# A minibinder for an SMI1/KNR4 family protein

The target is an SMI1/KNR4 family protein from Bacillaceae.

Target sequence: MSIFDNLNEIYTLEATDRSATDEEIKQLQEFSPVSLPLDYIGLLQESTDVEITVENGKLIRIWGISGMNGVIELNDAYEVQKNISNSLVIGDDSGDMALMLLNGNEGFGLYITGFGDLDPETAIKIAPTLNDFLIDKVGVENFLW

Starting binder: SSEEKVERIEELIEQIDGENAEELIEEIEEVVEEAVEVAGNDDEELKEEIKKRARSAAPKAAGRNKDVGPQIFKLIKEILEQ

Modelled complex:
Amino acid sequence: MSIFDNLNEIYTLEATDRSATDEEIKQLQEFSPVSLPLDYIGLLQESTDVEITVENGKLIRIWGISGMNGVIELNDAYEVQKNISNSLVIGDDSGDMALMLLNGNEGFGLYITGFGDLDPETAIKIAPTLNDFLIDKVGVENFLW
Amino acid sequence: SSEEKVERIEELIEQIDGENAEELIEEIEEVVEEAVEVAGNDDEELKEEIKKRARSAAPKAAGRNKDVGPQIFKLIKEILEQ
């Protein structure tokens, strides 16, 4: 199920870019200490550098896959794996909160945590999958403030 | 004090916009160097606090200019590791 064709009406798609190549996805899979969920791979295969607003104006970004602002480069720049070794930050809220794929206290899923306090013990699970978050708006209340 | 300098670093990062980035980066660099000089180069707790605040503030700076946030954090790390 395409996230872009089924995006919940509480969200507005603001920006997209080119599709990721198979080689780019392979390189991300090799980098990532966590298995990439199929819906995240599917999102990247349709568009990179996705920007979405929630109905209250809050911006959510899903990072692209290459260049100095790609997922690998940003995880290295922010030292994500040095702070939480089995994680992958895939986006942010245009503030100080990271959107992280993490096998945390509530199992594997999409979590939010502060960039200034990358700690699996304080991370909050917002949804089991990106589809749950973006199609079914599971966990959206974490962005409605 | 070193606490005041850490707060100033965070404030400066949060003020960065694409149009003022060069000037604010130079000021951030100066304040980071001053904080380390006052507290001593081996004060690892201070250095970690600076990194935490820079990491938290940098995505806000990257809002409309995606290149700026990561570059600032990388610069701060390089200064702290000298």
């Amino acid at each position: 199920m395409s996230i872009f064709d089924n995006l919940n009406e509480i969200y507005t798609l603001e920006a997209t870019d080119r599709s990721a190549t198979d080689e780019e996805i392979k390189q991300l899979q090799e980098f990532s200490p966590v298995s990439l969920p199929l819906d995240y791979i599917g999102l990247l295969q349709e568009s990179t550098d996705v920007e979405i607003t929630v109905e209250n104006g809050k911006l959510i970004r899903i990072w692209g896959i290459s260049g100095m602002n790609g997922v690998i480069e940003l995880n290295d720049a922010y030292e994500v794996q040095k702070n939480i070794s089995n994680s992958l930050v895939i986006g942010d809220d245009s503030g100080d909160m990271a959107l992280m794929l993490l096998n945390g206290n509530e199992g594997f899923g999409l979590y939010i945590t502060g960039f200034g306090d990358l700690d699996p013990e304080t991370a909050i699970k917002i949804a089991p999958t990106l589809n749950d978050f973006l199609i079914d708006k599971v966990g959206v209340e974490n962005f409605l403030w | 004090s070193s606490e005041e300098k850490v707060e100033r670093i965070e404030e400066l990062i949060e003020q960065i916009d694409g149009e003022n980035a060069e000037e604010l980066i130079e000021e951030i660099e100066e304040v980071v160097e001053e904080a380390v000089e006052v507290a001593g180069n081996d004060d690892e707790e201070l250095k970690e606090e600076i990194k935490k605040r820079a990491r938290s503030a940098a995505p806000k700076a990257a809002g409309r200019n995606k290149d700026v946030g990561p570059q600032i954090f990388k610069l701060i790390k390089e200064i702290l590791e000298q």

All structures and effects on binding described here are computed, and none has been measured.

## Helix 3 and its neighbours

Step 1. Binder K52, in helix 3, rests against target G116, while binder F73, in helix 4, lies on target A77 and Y78. What does K52P/F73L do to the starting design?

Prediction: The variant ranks worse, so the starting design remains the parent, the best design so far. The variant cannot be placed reliably on the target. Proline may disrupt helix 3, or leucine may fit poorly, but the two effects cannot be separated.

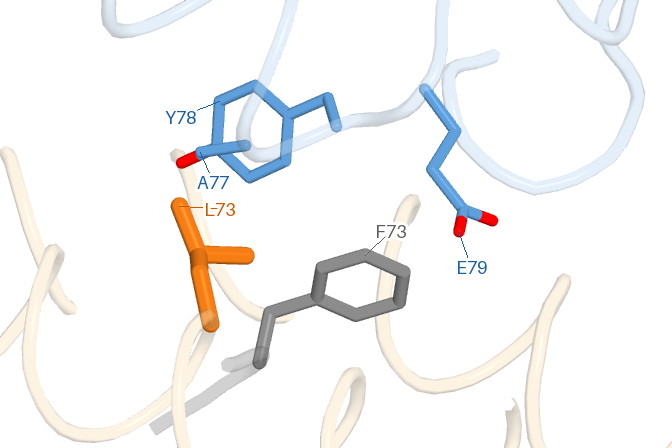
F73L near target A77, Y78 and E79, with the variant laid onto the parent's pose, the old side chain gray, the new one orange and target residues blue. Throughout, dashed lines are the polar contacts of just the one model drawn; the discussion ignores those that don't recur across predictions.

Step 2. Binder P59 sits within helix 3 and touches target F115. How does P59A fare?

Prediction: Computed binding goes up sharply, and this becomes the parent. A59 keeps the contact with F115, and binder P70 now reaches target Y78. Alanine supplies the backbone NH that proline lacks, so a more regular helix probably seats the binder better.

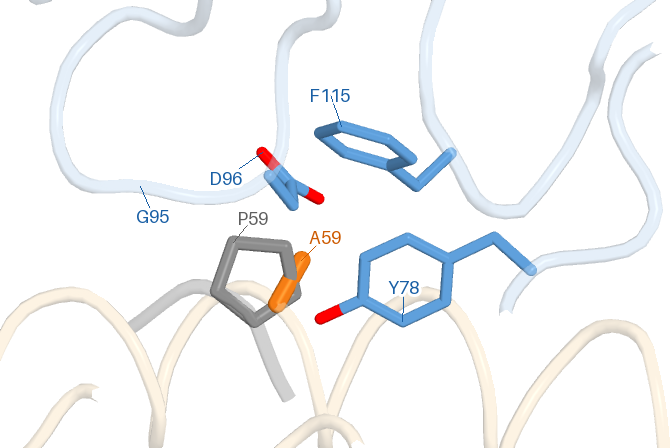
P59A beside target Y78, G95, D96 and F115.

Step 3. In helix 3, binder R55 hydrogen-bonds to the backbone of target Y78 and F115, and lies against both and target L118. What follows from R55E?

Prediction: The modelled interaction gets much weaker, and the change is dropped. No dependable bound arrangement emerges. Glutamate is shorter than arginine and cannot donate hydrogen bonds to backbone carbonyls, which likely makes it a poor match here.

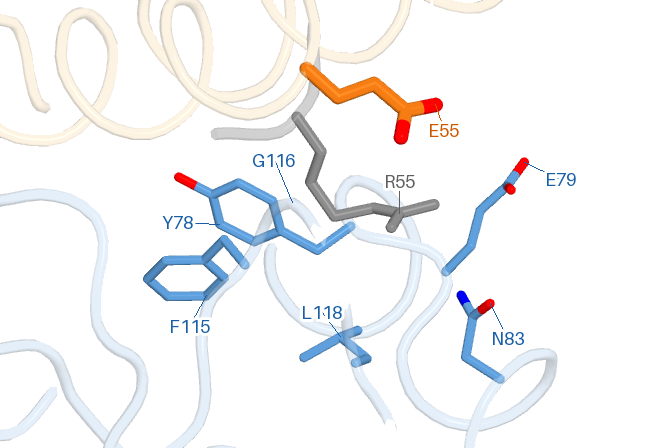
R55E among target Y78, E79, F115 and L118.

Step 4. Binder K60, also in helix 3, leans on target D96. What is the effect of K60A?

Prediction: It comes out far behind the parent. A60 only grazes target S94 and G95, although binder K66 gains a contact with target R61. Lysine's reach and positive charge plausibly suit the acidic loop around D96.

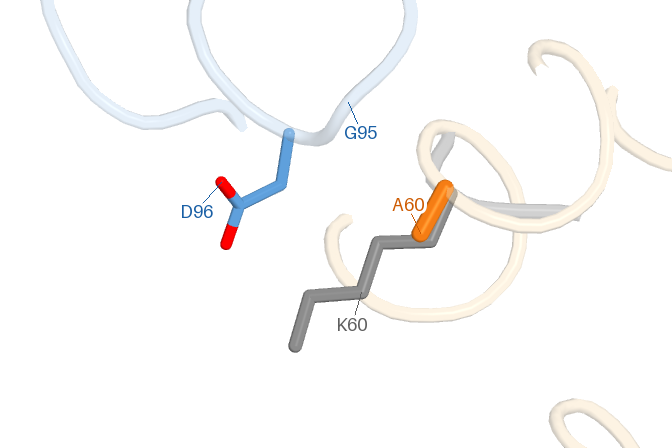
K60A next to target G95 and D96.

Step 5. Binder I16 lies in a loop without lasting target contact, and binder A62, in helix 3, just brushes target R61 and Y78. How does I16L/A62M compare with the parent?

Prediction: It ranks better, and both changes are carried forward. M62 nestles against target W63, L74 and Y78, binder A58 gains contact with Y78, and L16 stays out of the interface. Methionine filling a hydrophobic patch is an appealing explanation, but neither change is tested alone.

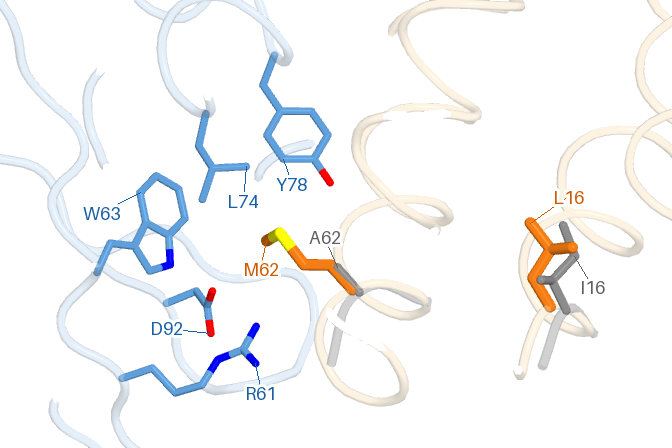
A62M/I16L, with target R61, W63, L74, Y78 and D92.

## Around target Y78, N83 and D96

Step 6. Binder S56, in helix 3, hydrogen-bonds to target D96, and binder F73 covers target A77 and Y78. What happens with S56L/F73W?

Prediction: Predicted binding is greatly reduced, and neither change is kept. The complex is too uncertain to show new contacts. Leucine cannot form serine's side-chain hydrogen bond, and tryptophan may be too bulky; either or both could be responsible.

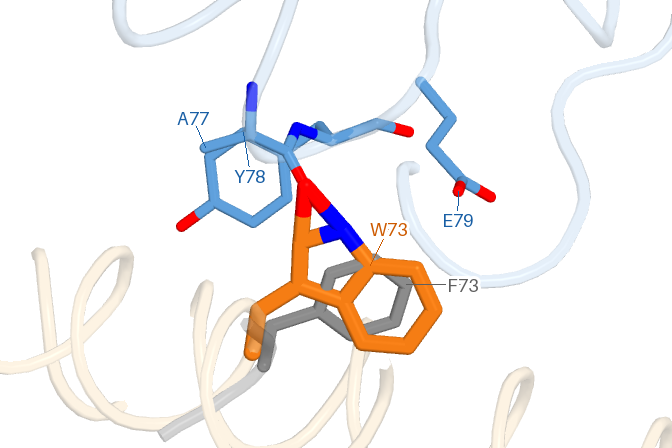
F73W beside target A77, Y78 and E79.

Step 7. With binder F73 still against target A77 and Y78, what does F73V do on its own?

Prediction: The design ranks far worse than the parent. V73 touches Y78 but no longer A77. Binder R55 loses its hydrogen bond to the Y78 backbone, and binder A58 loses contact with that residue. Valine may be too short to preserve the fit, and it is also a poor helix former.

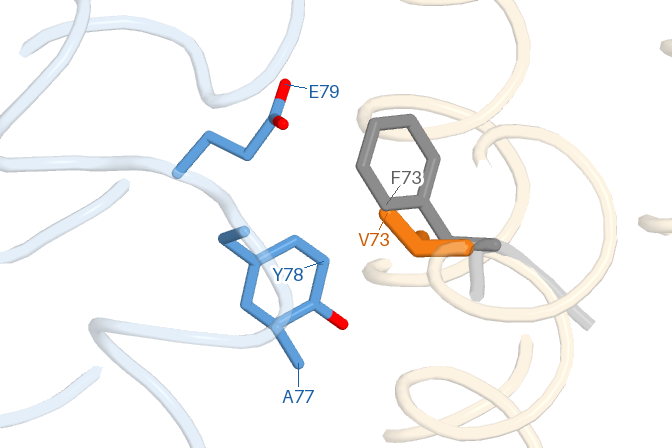
F73V with target A77, Y78 and E79.

Step 8. Binder E48, in helix 3, makes only glancing contact with target N83. Does E48T matter?

Prediction: Computed binding stays about level, and the parent is retained. T48 has no persistent partner on the target, suggesting that this position contributes little to the interface.

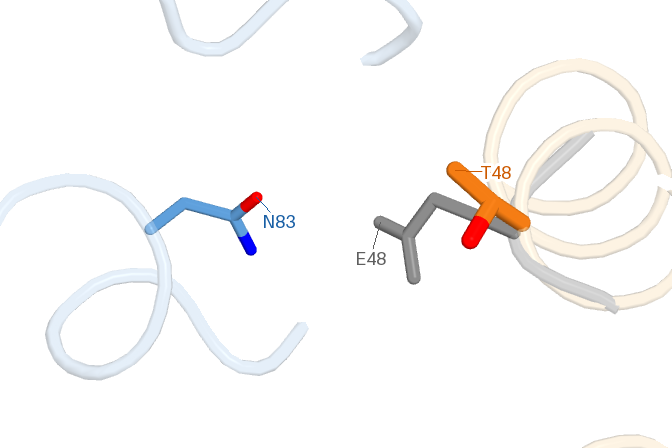
E48T near target N83.

Step 9. Binder R55 spans target Y78, F115 and L118, hydrogen-bonding to the backbone of Y78 and F115. How does R55A fare?

Prediction: Computed binding goes down steeply, so arginine stays. A55 merely skims target Y78, F115 and G116, and binder A58 loses Y78, though binder K66 gains a salt bridge to target D49. Since neutral alanine and acidic glutamate both do badly, the loss of arginine's reach and hydrogen bonds is the likely common cause.

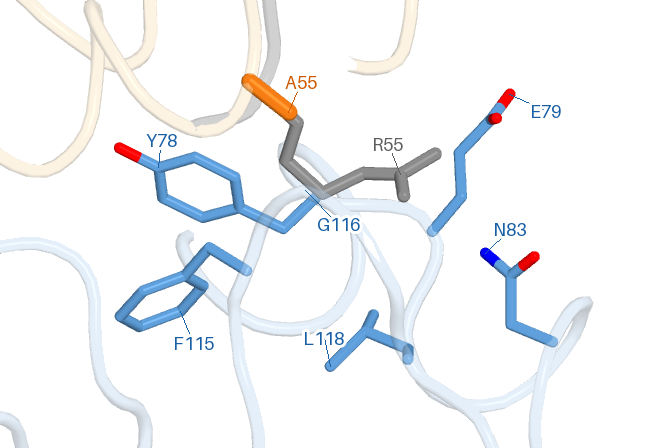
R55A among target Y78, F115, G116 and L118.

Step 10. Binder E48 is still just within reach of target N83. What does the much bulkier E48W bring?

Prediction: Predicted binding is essentially unchanged, and the change is not adopted. Like threonine, tryptophan finds no stable contact. A large hydrophobic side chain presumably adds little without a surface to settle on.

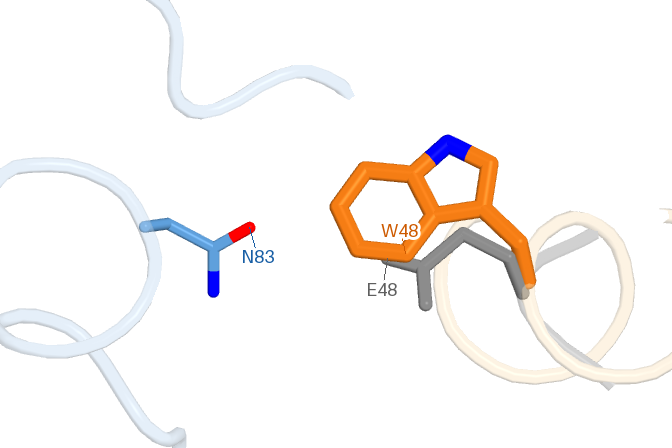
E48W near target N83.

Step 11. Binder L46, in helix 3, has no regular contact with the target. What comes of L46K?

Prediction: The modelled interaction gets stronger, making this the new parent. K46 does not engage the target either. Elsewhere, binder K66 gains a salt bridge with target D49, binder K77 stops pressing against target E79, and binder E81 is no longer close to the like charge of E79. A better charge balance may help, but the contacts do not explain how K46 would bring it about.

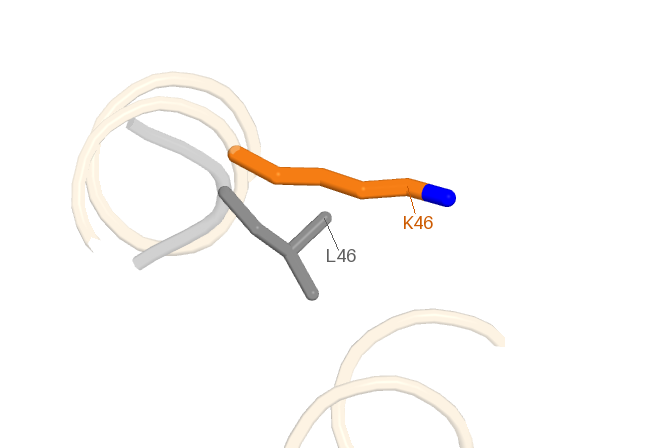
L46K, with no target residue near enough to be drawn.

## Helix 4, helix 3 and the loop between them

Step 12. In this parent too, binder F73 meets target A77 and Y78. Where does F73I rank?

Prediction: It roughly ties with the parent, which keeps F73. I73 holds A77 but not Y78. Binder M62, K74 and K77 gain contacts with target F115, A77 and E79, respectively. Meanwhile, target Y78 loses its backbone hydrogen bond from binder R55 and its contact with binder P70, and binder K66 loses its salt bridge. These shifts may cancel out, with isoleucine's extra carbon perhaps preserving the A77 contact that valine misses.

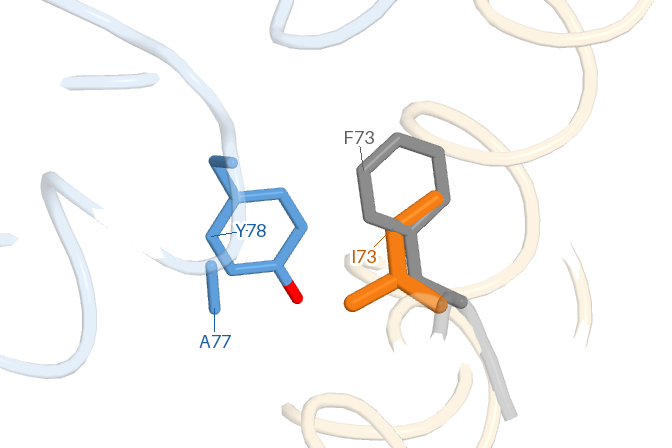
F73I beside target A77 and Y78.

Step 13. In helix 3, binder S56 hydrogen-bonds to target D96, and binder A59 sits against target D96 and F115. What is the result of S56H/A59R?

Prediction: The pair comes out far behind and is discarded. No trustworthy placement on the target is found. Both changes put large side chains where small ones approach the target closely, so crowding is plausible, though neither can be singled out.

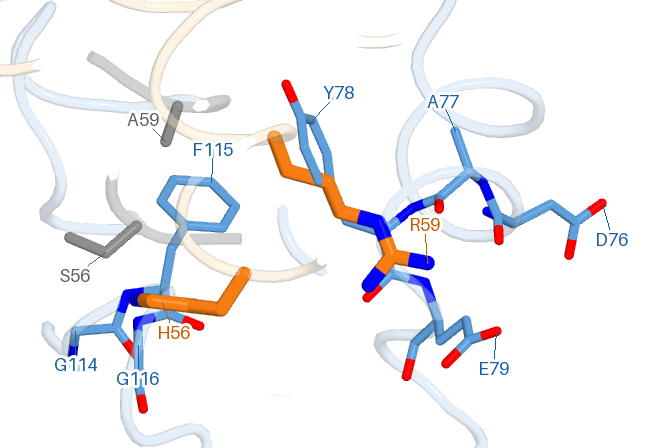
A59R/S56H laid onto the parent's pose, with target residues including Y78, E79, F115 and G116.

Step 14. Binder P70, in helix 4, contacts target L74 and Y78. How does the design respond to P70N?

Prediction: The modelled interaction becomes far weaker, and proline stays. N70 keeps L74 and hydrogen-bonds to the backbone of target M68, but loses Y78, whose backbone bond with binder R55 also goes. Binder M62 gains target F115, while binder K66 moves against the like-charged target R61. Proline's compact, nonpolar ring probably suits this hydrophobic surface better than an amide, so the benefit of replacing P59 does not extend to every proline.

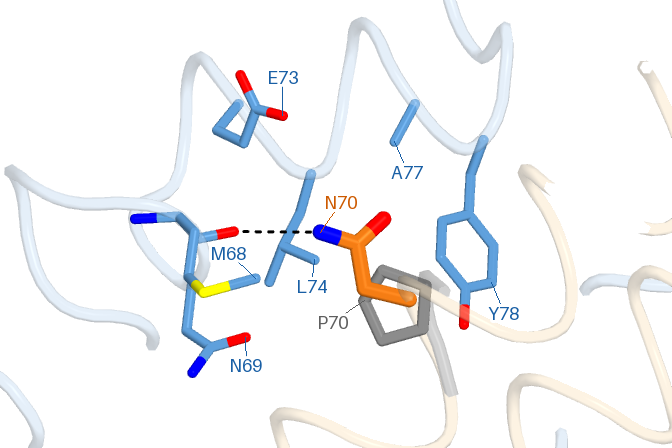
P70N among target M68, N69, L74 and Y78.

Step 15. Binder K52, in helix 3, now has only faint contact with target F115, G116 and D117. What does K52Q do?

Prediction: The ranking hardly moves, and the parent stands. Q52 settles against G116. The positive charge seems dispensable here, at least when another helix-compatible residue takes its place.

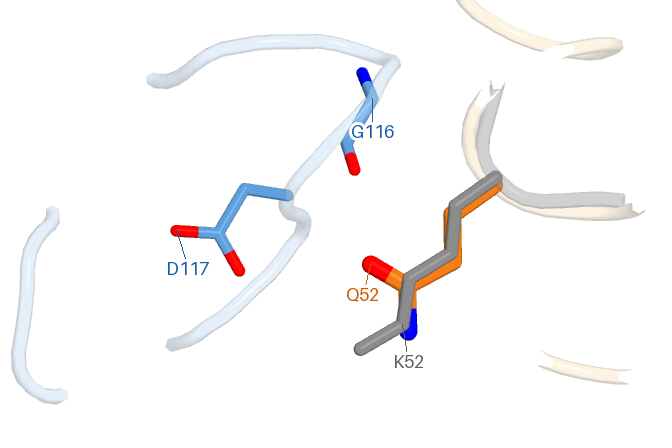
K52Q next to target G116 and D117.

Step 16. In helix 4, binder K77 hydrogen-bonds to the backbone of target A77 and forms a salt bridge with target E79. What happens with K77P?

Prediction: Computed binding falls a long way, and the change is set aside. P77 makes no sustained target contact. Binder R55 loses its bond to the target Y78 backbone, although binder K74 picks up target A77. Proline removes the polar contacts and probably distorts the helix as well.

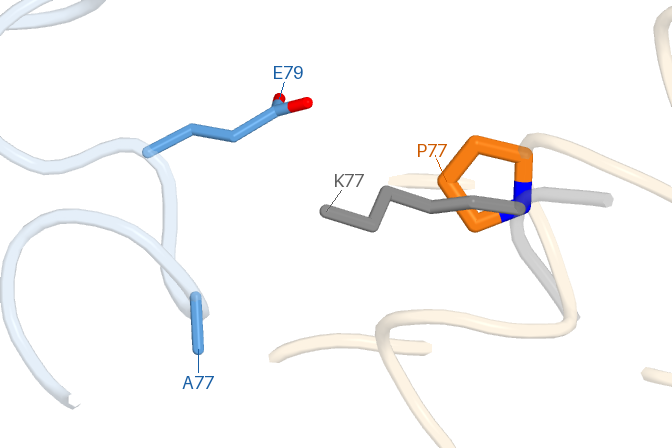
Binder K77P near target A77 and E79.

Step 17. Binder D67, in helix 4, hydrogen-bonds to target N69, while binder K77 engages target A77 and E79. How does D67N/K77Q, which removes both charges, compare?

Prediction: Predicted binding is about the same, so the parent is kept. N67 still bonds to N69, Q77 hydrogen-bonds to E79, and binder K52 gains contact with target G116. Neutral hydrogen-bonding groups appear sufficient, although opposing effects of the two changes cannot be excluded.

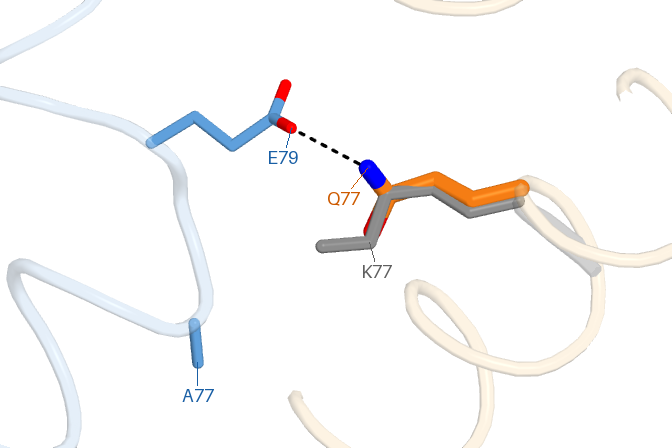
Binder K77Q near target A77 and E79.

Step 18. Binder K66, in the loop before helix 4, forms a salt bridge with target D49. What is the effect of K66Y?

Prediction: It ranks far worse and is not retained. Its position on the target is uncertain. Tyrosine cannot form the salt bridge, but F73I loses that bridge at no net cost, so a poor fit of the aromatic ring may also contribute.

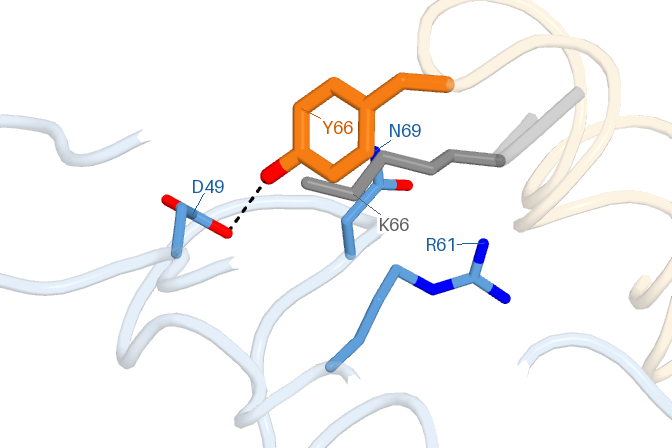
K66Y with target D49, R61 and N69.

## What this target wants from a binder

The best design overall is the parent from step 11. It carries I16L/L46K/P59A/A62M, ranks far better than the start and has a confidently predicted interface.

Final binder: SSEEKVERIEELIEQLDGENAEELIEEIEEVVEEAVEVAGNDDEEKKEEIKKRARSAAAKAMGRNKDVGPQIFKLIKEILEQ

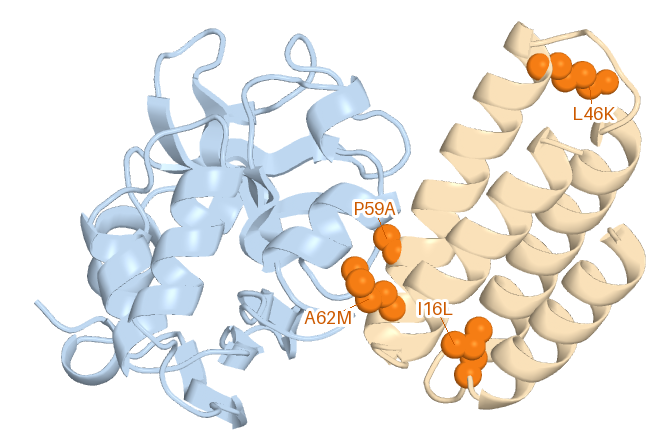
The whole final complex, with the target pale blue, the binder pale orange and side chains that differ from the start as orange spheres.

The predictions favor a binder whose helices 3 and 4 gather around target Y78. Binder position 55 calls for arginine, which lies along target Y78, F115 and L118 and hydrogen-bonds to the target backbone; glutamate and alanine are both very costly. Nonpolar binder residues complete the patch: A58, P70, phenylalanine or isoleucine rather than valine at 73, and M62, which also reaches target W63 and L74 but is tested only alongside I16L.

Facing target D96 and F115, the favored binder has alanine rather than proline at 59, lysine at 60 and a small, hydrogen-bonding serine at 56. Around the rim, it keeps lysine at 66 near target D49, and hydrogen-bonding side chains at 67 and 77 for target N69 and E79. Binder position 48 tolerates very different residues, 52 accepts glutamine, and lysine is preferred to leucine at 46 despite making no direct contact.

The predictions argue against shortening binder R55 or K60, and against asparagine at 70, tyrosine at 66 or proline at 77. Proline at 52 and bulky residues at 56 or 59 are also best avoided, though that evidence comes only from paired changes.